Substitutions in a minibinder against a bacterial Bro-N domain-containing protein

The target, a Bro-N domain-containing protein or one domain of it: MTQQNAIKIFEEKKVRTVWDSETEEWYFSIVDVIAVLTDSDNPRRYWSDLKRKLSKEGSQLYAKIVQLKMPSGDGKYYKTDVATTEQLFRLIQSFLSL

The starting binder, 89 residues long: SNDFFFFFFQNGGPDAAYSALFIEKLAEMIKKLKKKKKKASAAALKRARKAIKKLYKGYKAAKKEAGDDVKKGKKLMQEYYDEIEQDLA

Backbone model:
């Protein structure tokens, strides 16, 4: 697996991204996107709760979520739940709250 | 300038740039929807989901039409966003 990492800042929040040459898809850290899109003060818990809900519902979206190693604040790479743009669109449809 | 669209283009090509632009416009749309009503009625939520689906379709259309012409793609995405926003009013 060949990866190219980048970080984009949305409204002072970092969104980790990675290019996966095997799937030829650009992936985004789901927790980072949730931090940008929601008012949650704990995006990791928000994502954990959503994962549990999707798993209980037998969601095909949950079954397709992959993990890729991404850099964290300490510079080390950790398995991180990631999503393509299409998967993000579908995730957002499932958790949108106004 | 903090043009995140060109940053992703340089680091991941057109596909990354369009994806970043979709997320940027989506964040902008959600922020505006929350400011407008603050109350998630079933009807308001249905309209919001429809608007987000239109934005996603716009992202795919802009990417298909503009391809590597990222300035054109960004303009198309803004036009789609503006049209969707107007319908939400």
């Amino acid at each position: 697996m060949t990866q190219q990492n980048a970080i984009k800042i949305f409204e002072e929040k970092k969104v980790r991204t990675v290019w996966d040459s095997e799937t030829e898809e650009w992936y985004f850290s789901i927790v980072d996107v949730i931090a940008v899109l929601t008012d949650s003060d704990n995006p990791r818990r928000y994502w954990s709760d959503l994962k549990r809900k999707l798993s209980k519902e037998g969601s095909q979206l949950y079954a397709k979520i992959v993990q890729l190693k991404m850099p964290s604040g300490d510079g080390k790479y950790y398995k991180t739940d990631v999503a393509t743009t299409e998967q993000l669109f579908r995730l957002i449809q499932s958790f949108l709250s106004l | 300038s903090n043009d995140f669209f060109f940053f992703f283009f340089q680091n991941g090509g057109p596909d990354a740039a369009y994806s970043a632009l979709f997320i940027e416009k989506l964040a902008e749309m959600i922020k505006k929807l929350k400011k407008k009503k603050k109350k998630a009625s079933a009807a308001a939520l249905k309209r919001a989901r429809k608007a987000i689906k239109k934005l996603y379709k716009g992202y795919k259309a802009a990417k298909k039409e503009a391809g590597d012409d990222v300035k054109k793609g960004k303009k198309l995405m803004q036009e789609y966003y503006d049209e969707i926003e107007q319908d939400l009013a």

The site is largely hydrophobic. Binder helix 1 lies across target F10, W26, F28 and L37, while helix 2 follows the target from T85 to L98. All structures here are modeled, so every effect on binding is a prediction, not a measurement. Each mutant is made from the best design so far, called the template, and compared with it.

The first mutant has A to S at position 44, which grazes target L98, and Y to F at position 59, which rests on target T85. In this binder, the pair is predicted to reduce binding. F59 still meets T85, but S44 has no stable partner and several contacts elsewhere disappear. Neither substitution can be singled out.

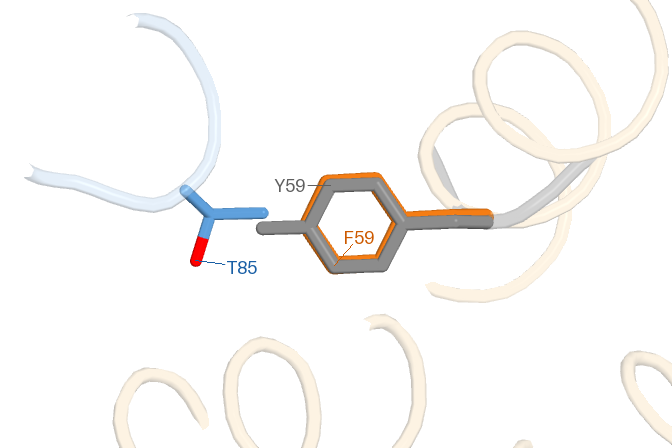
Y to F at position 59 beside target T85, with the old side chain gray, the new one orange and target residues blue. In every panel, a dashed line is a polar contact in that particular model; only those that persist from model to model count as bonds in the text.

Next come A to R at position 20, which brushes target F28, and R to V at position 49, which hydrogen-bonds to target Q93. As far as predicted binding goes, they are highly detrimental. No reliable pose emerges. Crowding near F28 or loss of the arginine's grip on Q93 could be responsible.

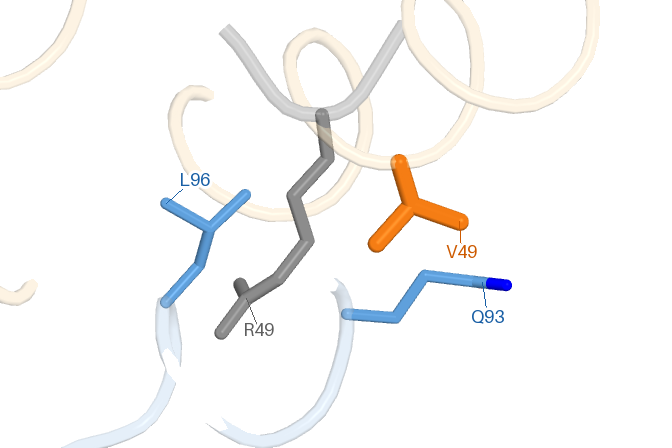
R to V at position 49, with target Q93 and L96.

F to L at position 5, which has no lasting contact, accompanies Y to D at position 56, which lies against target E86 and F89. This binder is expected to stick far worse than the template. Its placement is uncertain, but aspartate would remove aromatic packing and might repel E86.

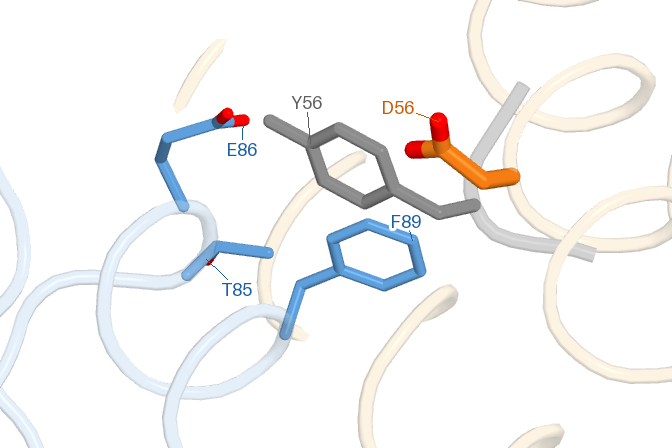
Y to D at position 56, with target T85, E86 and F89.

I to T at position 23, nestled among target F10, F28 and L88, is paired with Y to W at position 56, against target E86 and F89. Binding-wise, the mutant is predicted to be severely impaired. The model cannot place it reliably. Threonine may be too polar for its surroundings, or tryptophan too bulky.

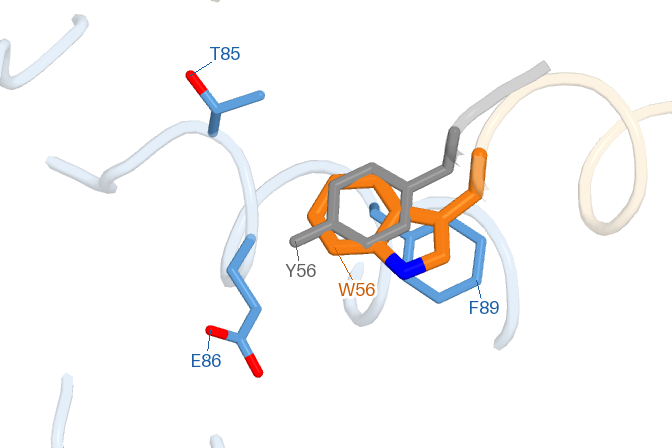
Y to W at position 56, with target T85, E86 and F89.

F to D at position 8 replaces a ring touching target W26, and K to H at position 31 replaces the salt-bridge partner of target E11. The combination is computed to be about binding-neutral. Neither new residue holds a contact, suggesting that both original interactions are dispensable.

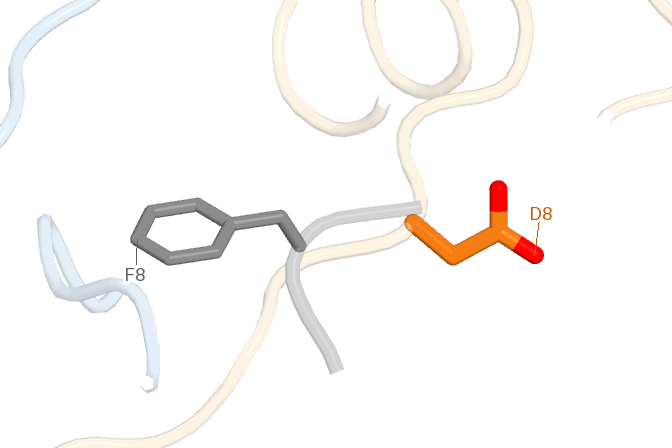
F to D at position 8, with the old binder overlaid on the new pose.

Another mutant has F to R at position 4, against target K8, and L to F at position 45, against target L96 and L98. In this binder, they reduce predicted binding. The pose moves, R4 finds no partner, and F45 meets target L96 and S97. The ring may fit this loop less well than leucine.

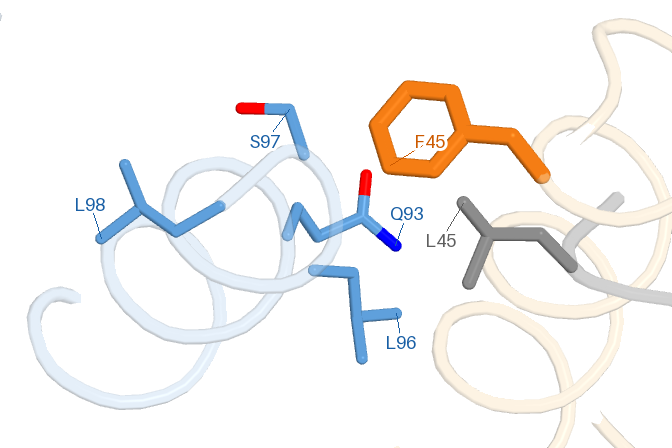
L to F at position 45, with target Q93, L96, S97 and L98.

I to V at position 23, among target F10, F28 and L88, comes with A to R at position 48, against target L98. For modeled binding, the pair is detrimental. The binder shifts, V23 no longer reaches L88, and R48 makes no lasting contact. Poorer hydrophobic packing at either position is a plausible cause.

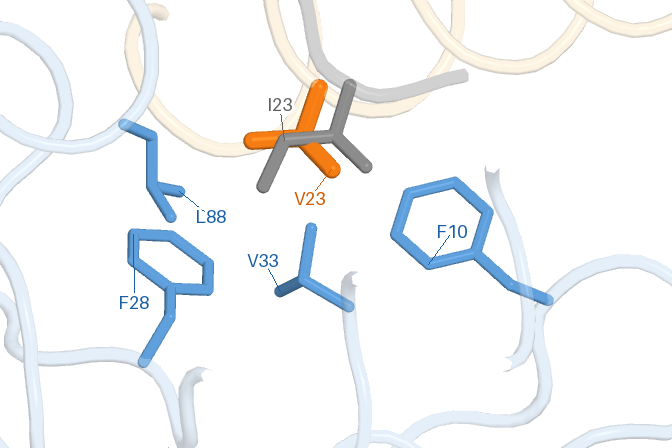
I to V at position 23, with target F10, F28, V33 and L88.

E to D at position 24 shortens a residue that pairs with target K8 and touches F10, while K to A at position 34 replaces the salt-bridge partner of target D39. This binder is expected to stick worse than the template. Both bridges vanish, D24 only grazes F10, and the shifted binder loses packing on target L98. Any of these losses could contribute.

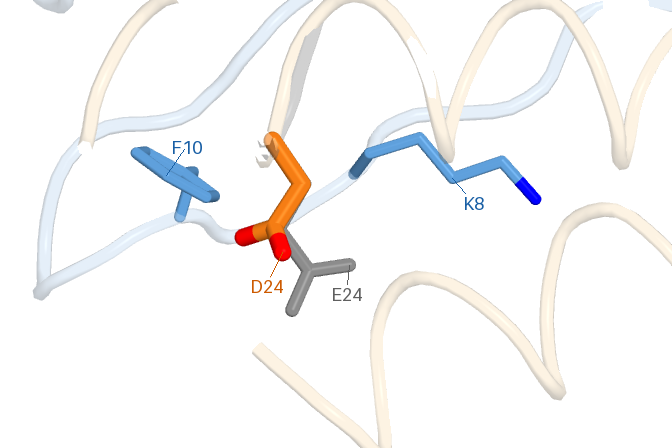
E to D at position 24, with target K8 and F10.

F to L at position 4, against target K8, joins R to Y at position 49, hydrogen-bonded to target Q93. Binding-wise, the mutant is predicted to be impaired. In an altered pose, L4 touches target F10, and Y49 lies on target F89 and Q93 without hydrogen bonds. Both mutants lacking R49 fare poorly, hinting that those bonds matter.

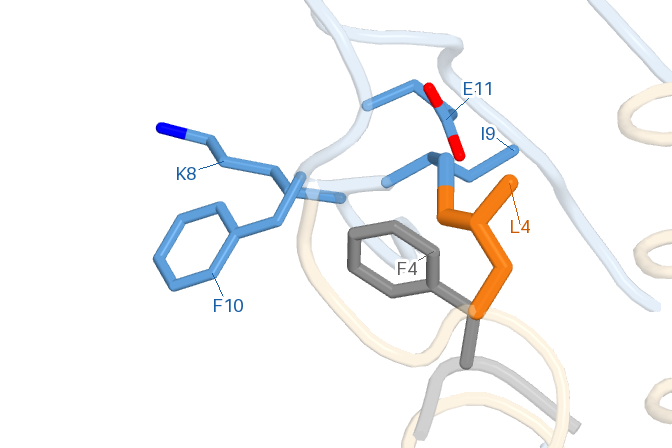
F to L at position 4, with target K8, I9, F10 and E11.

E to I at position 24, which contacts target K8 and F10, is combined with K to M at position 38, which skims target L98. The pair is roughly binding-neutral in the model. I24 keeps the F10 packing without the salt bridge, and M38 has no stable partner. Position 24 apparently needs no charge.

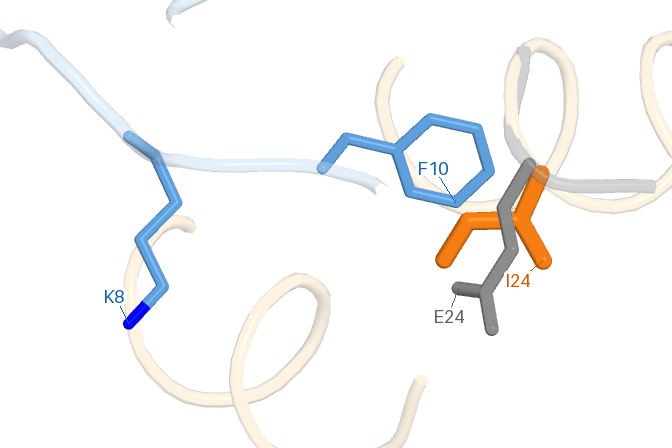
E to I at position 24, with target K8 and F10.

F to L at position 6 and K to L at position 32 alter residues with no lasting target contact. In this binder, they boost predicted binding, and both enter the template. Neither leucine engages the target, and the bridge from binder E24 to target K8 is lost. The contacts do not explain the gain.

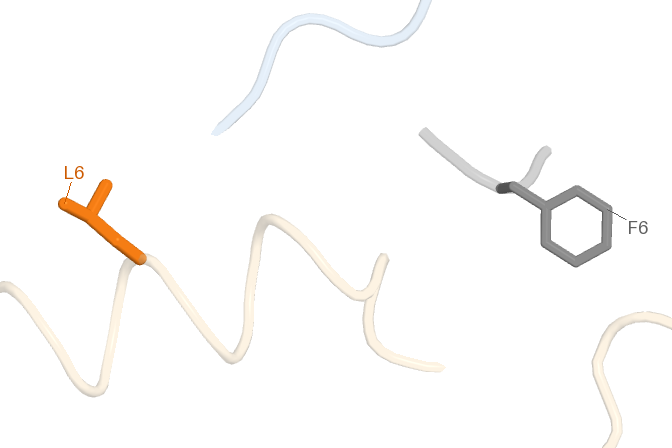
F to L at position 6, with the old binder overlaid on the new pose.

I to N at position 30, against target L37 and I92, comes with I to E at position 52, among target F89, I92 and L96. As far as computed binding goes, this is detrimental. N30 hydrogen-bonds to the L37 backbone, and E52 to target Q93 while still touching I92. These bonds probably fail to repay the lost hydrophobic packing.

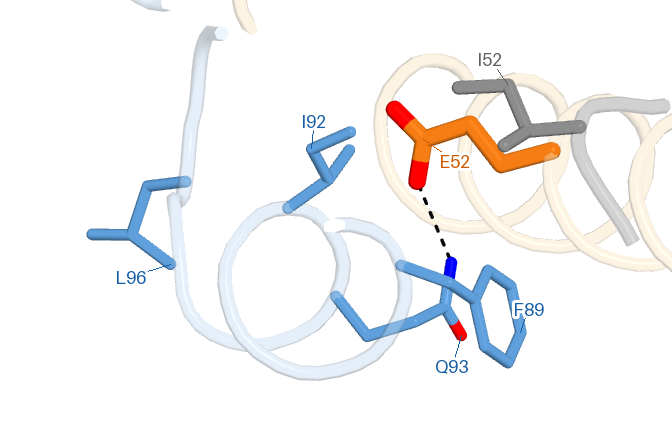
I to E at position 52, with target F89, I92, Q93 and L96.

A to K at position 40, which grazes target L98, accompanies I to L at position 52, among target F89, I92 and L96. The binder bearing both is predicted to stick worse than the template. L52 keeps those partners and adds Q93. K40 hydrogen-bonds to the L98 backbone, but binder L45 and A48 lose their hold on L98, which may outweigh the additions.

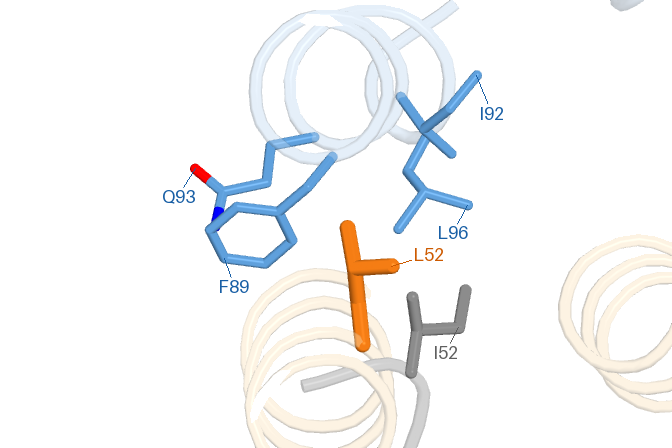
I to L at position 52, with target F89, I92, Q93 and L96.

A to L at position 20, now brushing target I7 and I9, is paired with E to F at position 24, also brushing I9. Binding-wise, the mutant is predicted to be improved, and it becomes the template. L20 reaches target K8, V15, T17 and F28, F24 rests on target F10, and binder A27 gains target V36. The two side chains likely cover an underused hydrophobic patch.

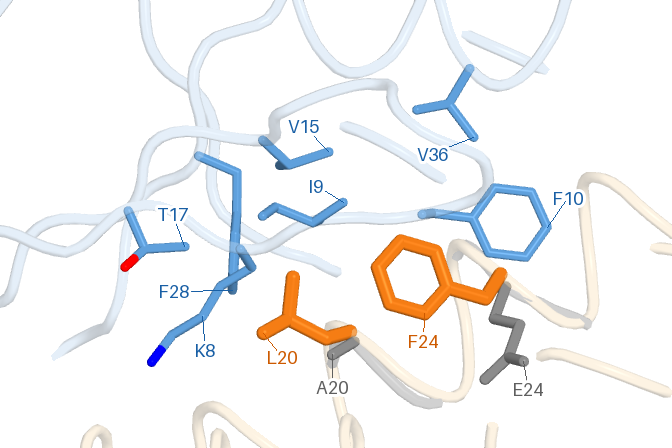
A to L at position 20 and E to F at position 24, with target K8, F10, V15, T17, F28 and V36.

K to L at position 31, salt-bridged to target E11, joins L to S at position 45, against target L96. The pair is a predicted loss for binding. The pose moves, L31 has no partner, and S45 merely skims target L98. Since losing the E11 bridge is tolerated in an earlier mutant, serine is the likelier cause.

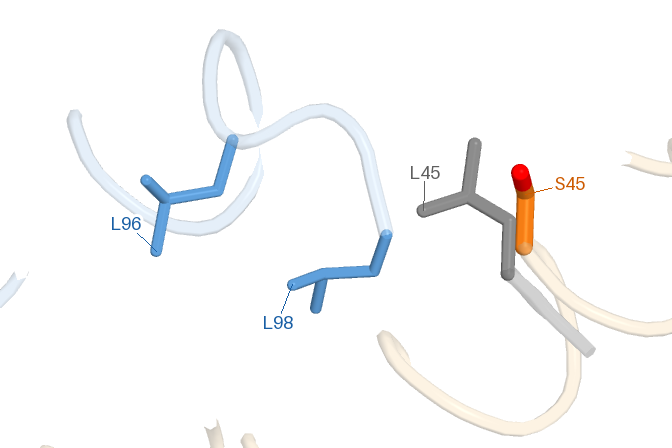
L to S at position 45, with target L96 and L98.

N to P at position 11, which grazes target Q4, comes with L to V at position 26, against target L37 and I92. In this binder, they boost modeled binding, and the template takes both. P11 has no stable contact, V26 keeps both partners, and a shift brings binder I52 onto target I92. Proline may stiffen the loop, or valine may let the helices settle better.

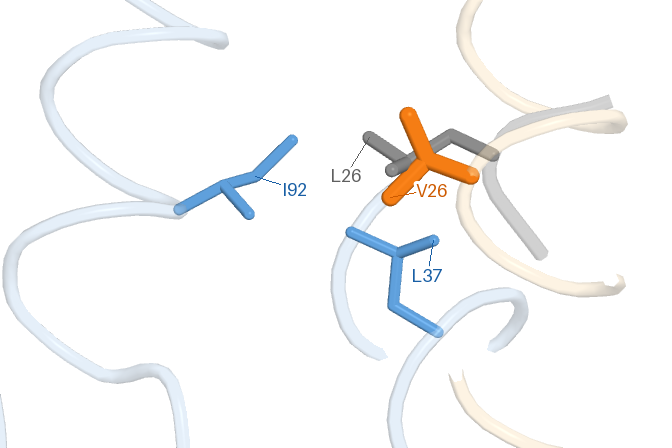
L to V at position 26, with target L37 and I92.

F to G at position 9, which has no lasting contact, accompanies F to W at position 24, now against target F10, V15 and V36. This binder is expected to stick about as well as the template, which is retained. In a shifted pose, W24 only brushes target K13 and V36. Binder K37 gains packing on target L98, possibly compensating.

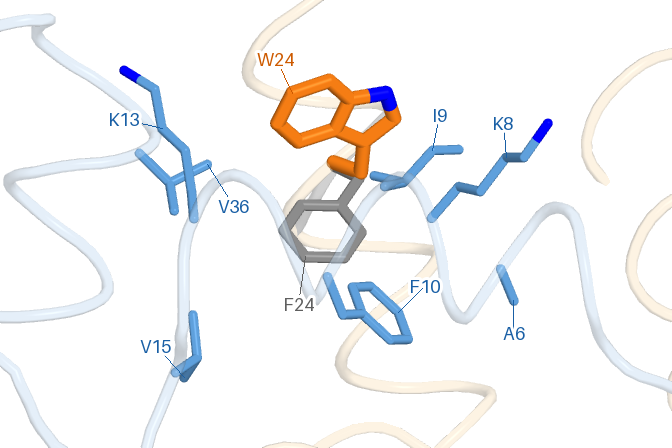
F to W at position 24, with target F10, K13, V15 and V36.

A to D at position 44, which skims target L98, is combined with K to L at position 60, which has no stable partner. The pair is computed to be about binding-neutral and is not kept. D44 still only skims L98 and L60 stays unengaged, suggesting that both positions are peripheral.

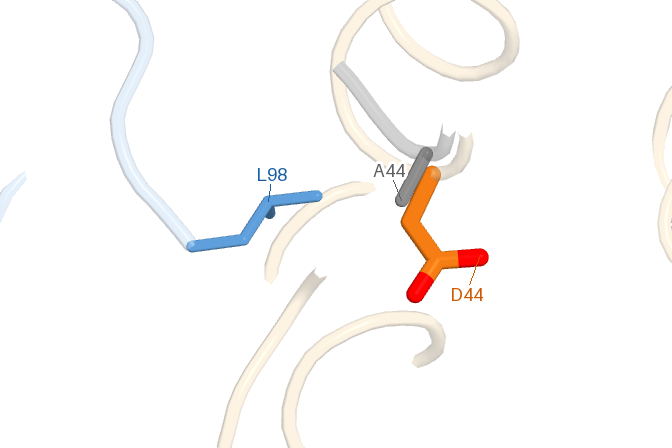
A to D at position 44, with target L98.

The best design carries F to L at position 6, N to P at position 11, A to L at position 20, E to F at position 24, L to V at position 26 and K to L at position 32. Its interface is confidently modeled, and it is predicted to bind far better than the starting binder.

Its sequence: SNDFFLFFFQPGGPDAAYSLLFIFKVAEMIKLLKKKKKKASAAALKRARKAIKKLYKGYKAAKKEAGDDVKKGKKLMQEYYDEIEQDLA

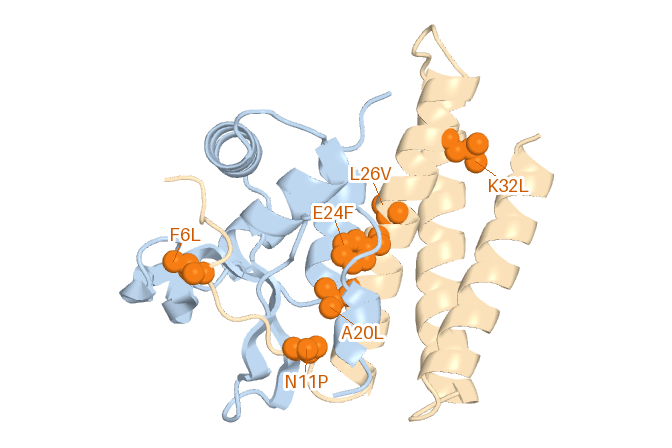
The whole final complex, with the target pale blue, the binder pale orange and side chains that differ from the start as orange spheres.

The predictions favor a broad hydrophobic face on binder helix 1, although paired substitutions leave individual credit uncertain. Binder L20 covers target V15, T17 and F28, binder I23 meets target V33 and L88, and binder V26 and I30 share target L37. Position 24 suits phenylalanine against target F10 and tolerates other large nonpolar residues. Binder S19 adds a hydrogen bond to target T85.

On helix 2, they favor leucine at 45 against target L96, arginine at 49 bonding to target Q93, isoleucine at 52 among target F89, I92 and L96, and tyrosines at 56 and 59 over target F89 and T85. They argue against polar residues at binder positions 23, 30, 45 and 52, arginine at 20 or 48, and replacing R49 or Y56. Even conservative swaps at 23, 52 and 59 appear in mutants with weaker predicted binding, whereas the salt bridges to target K8 and E11 seem expendable.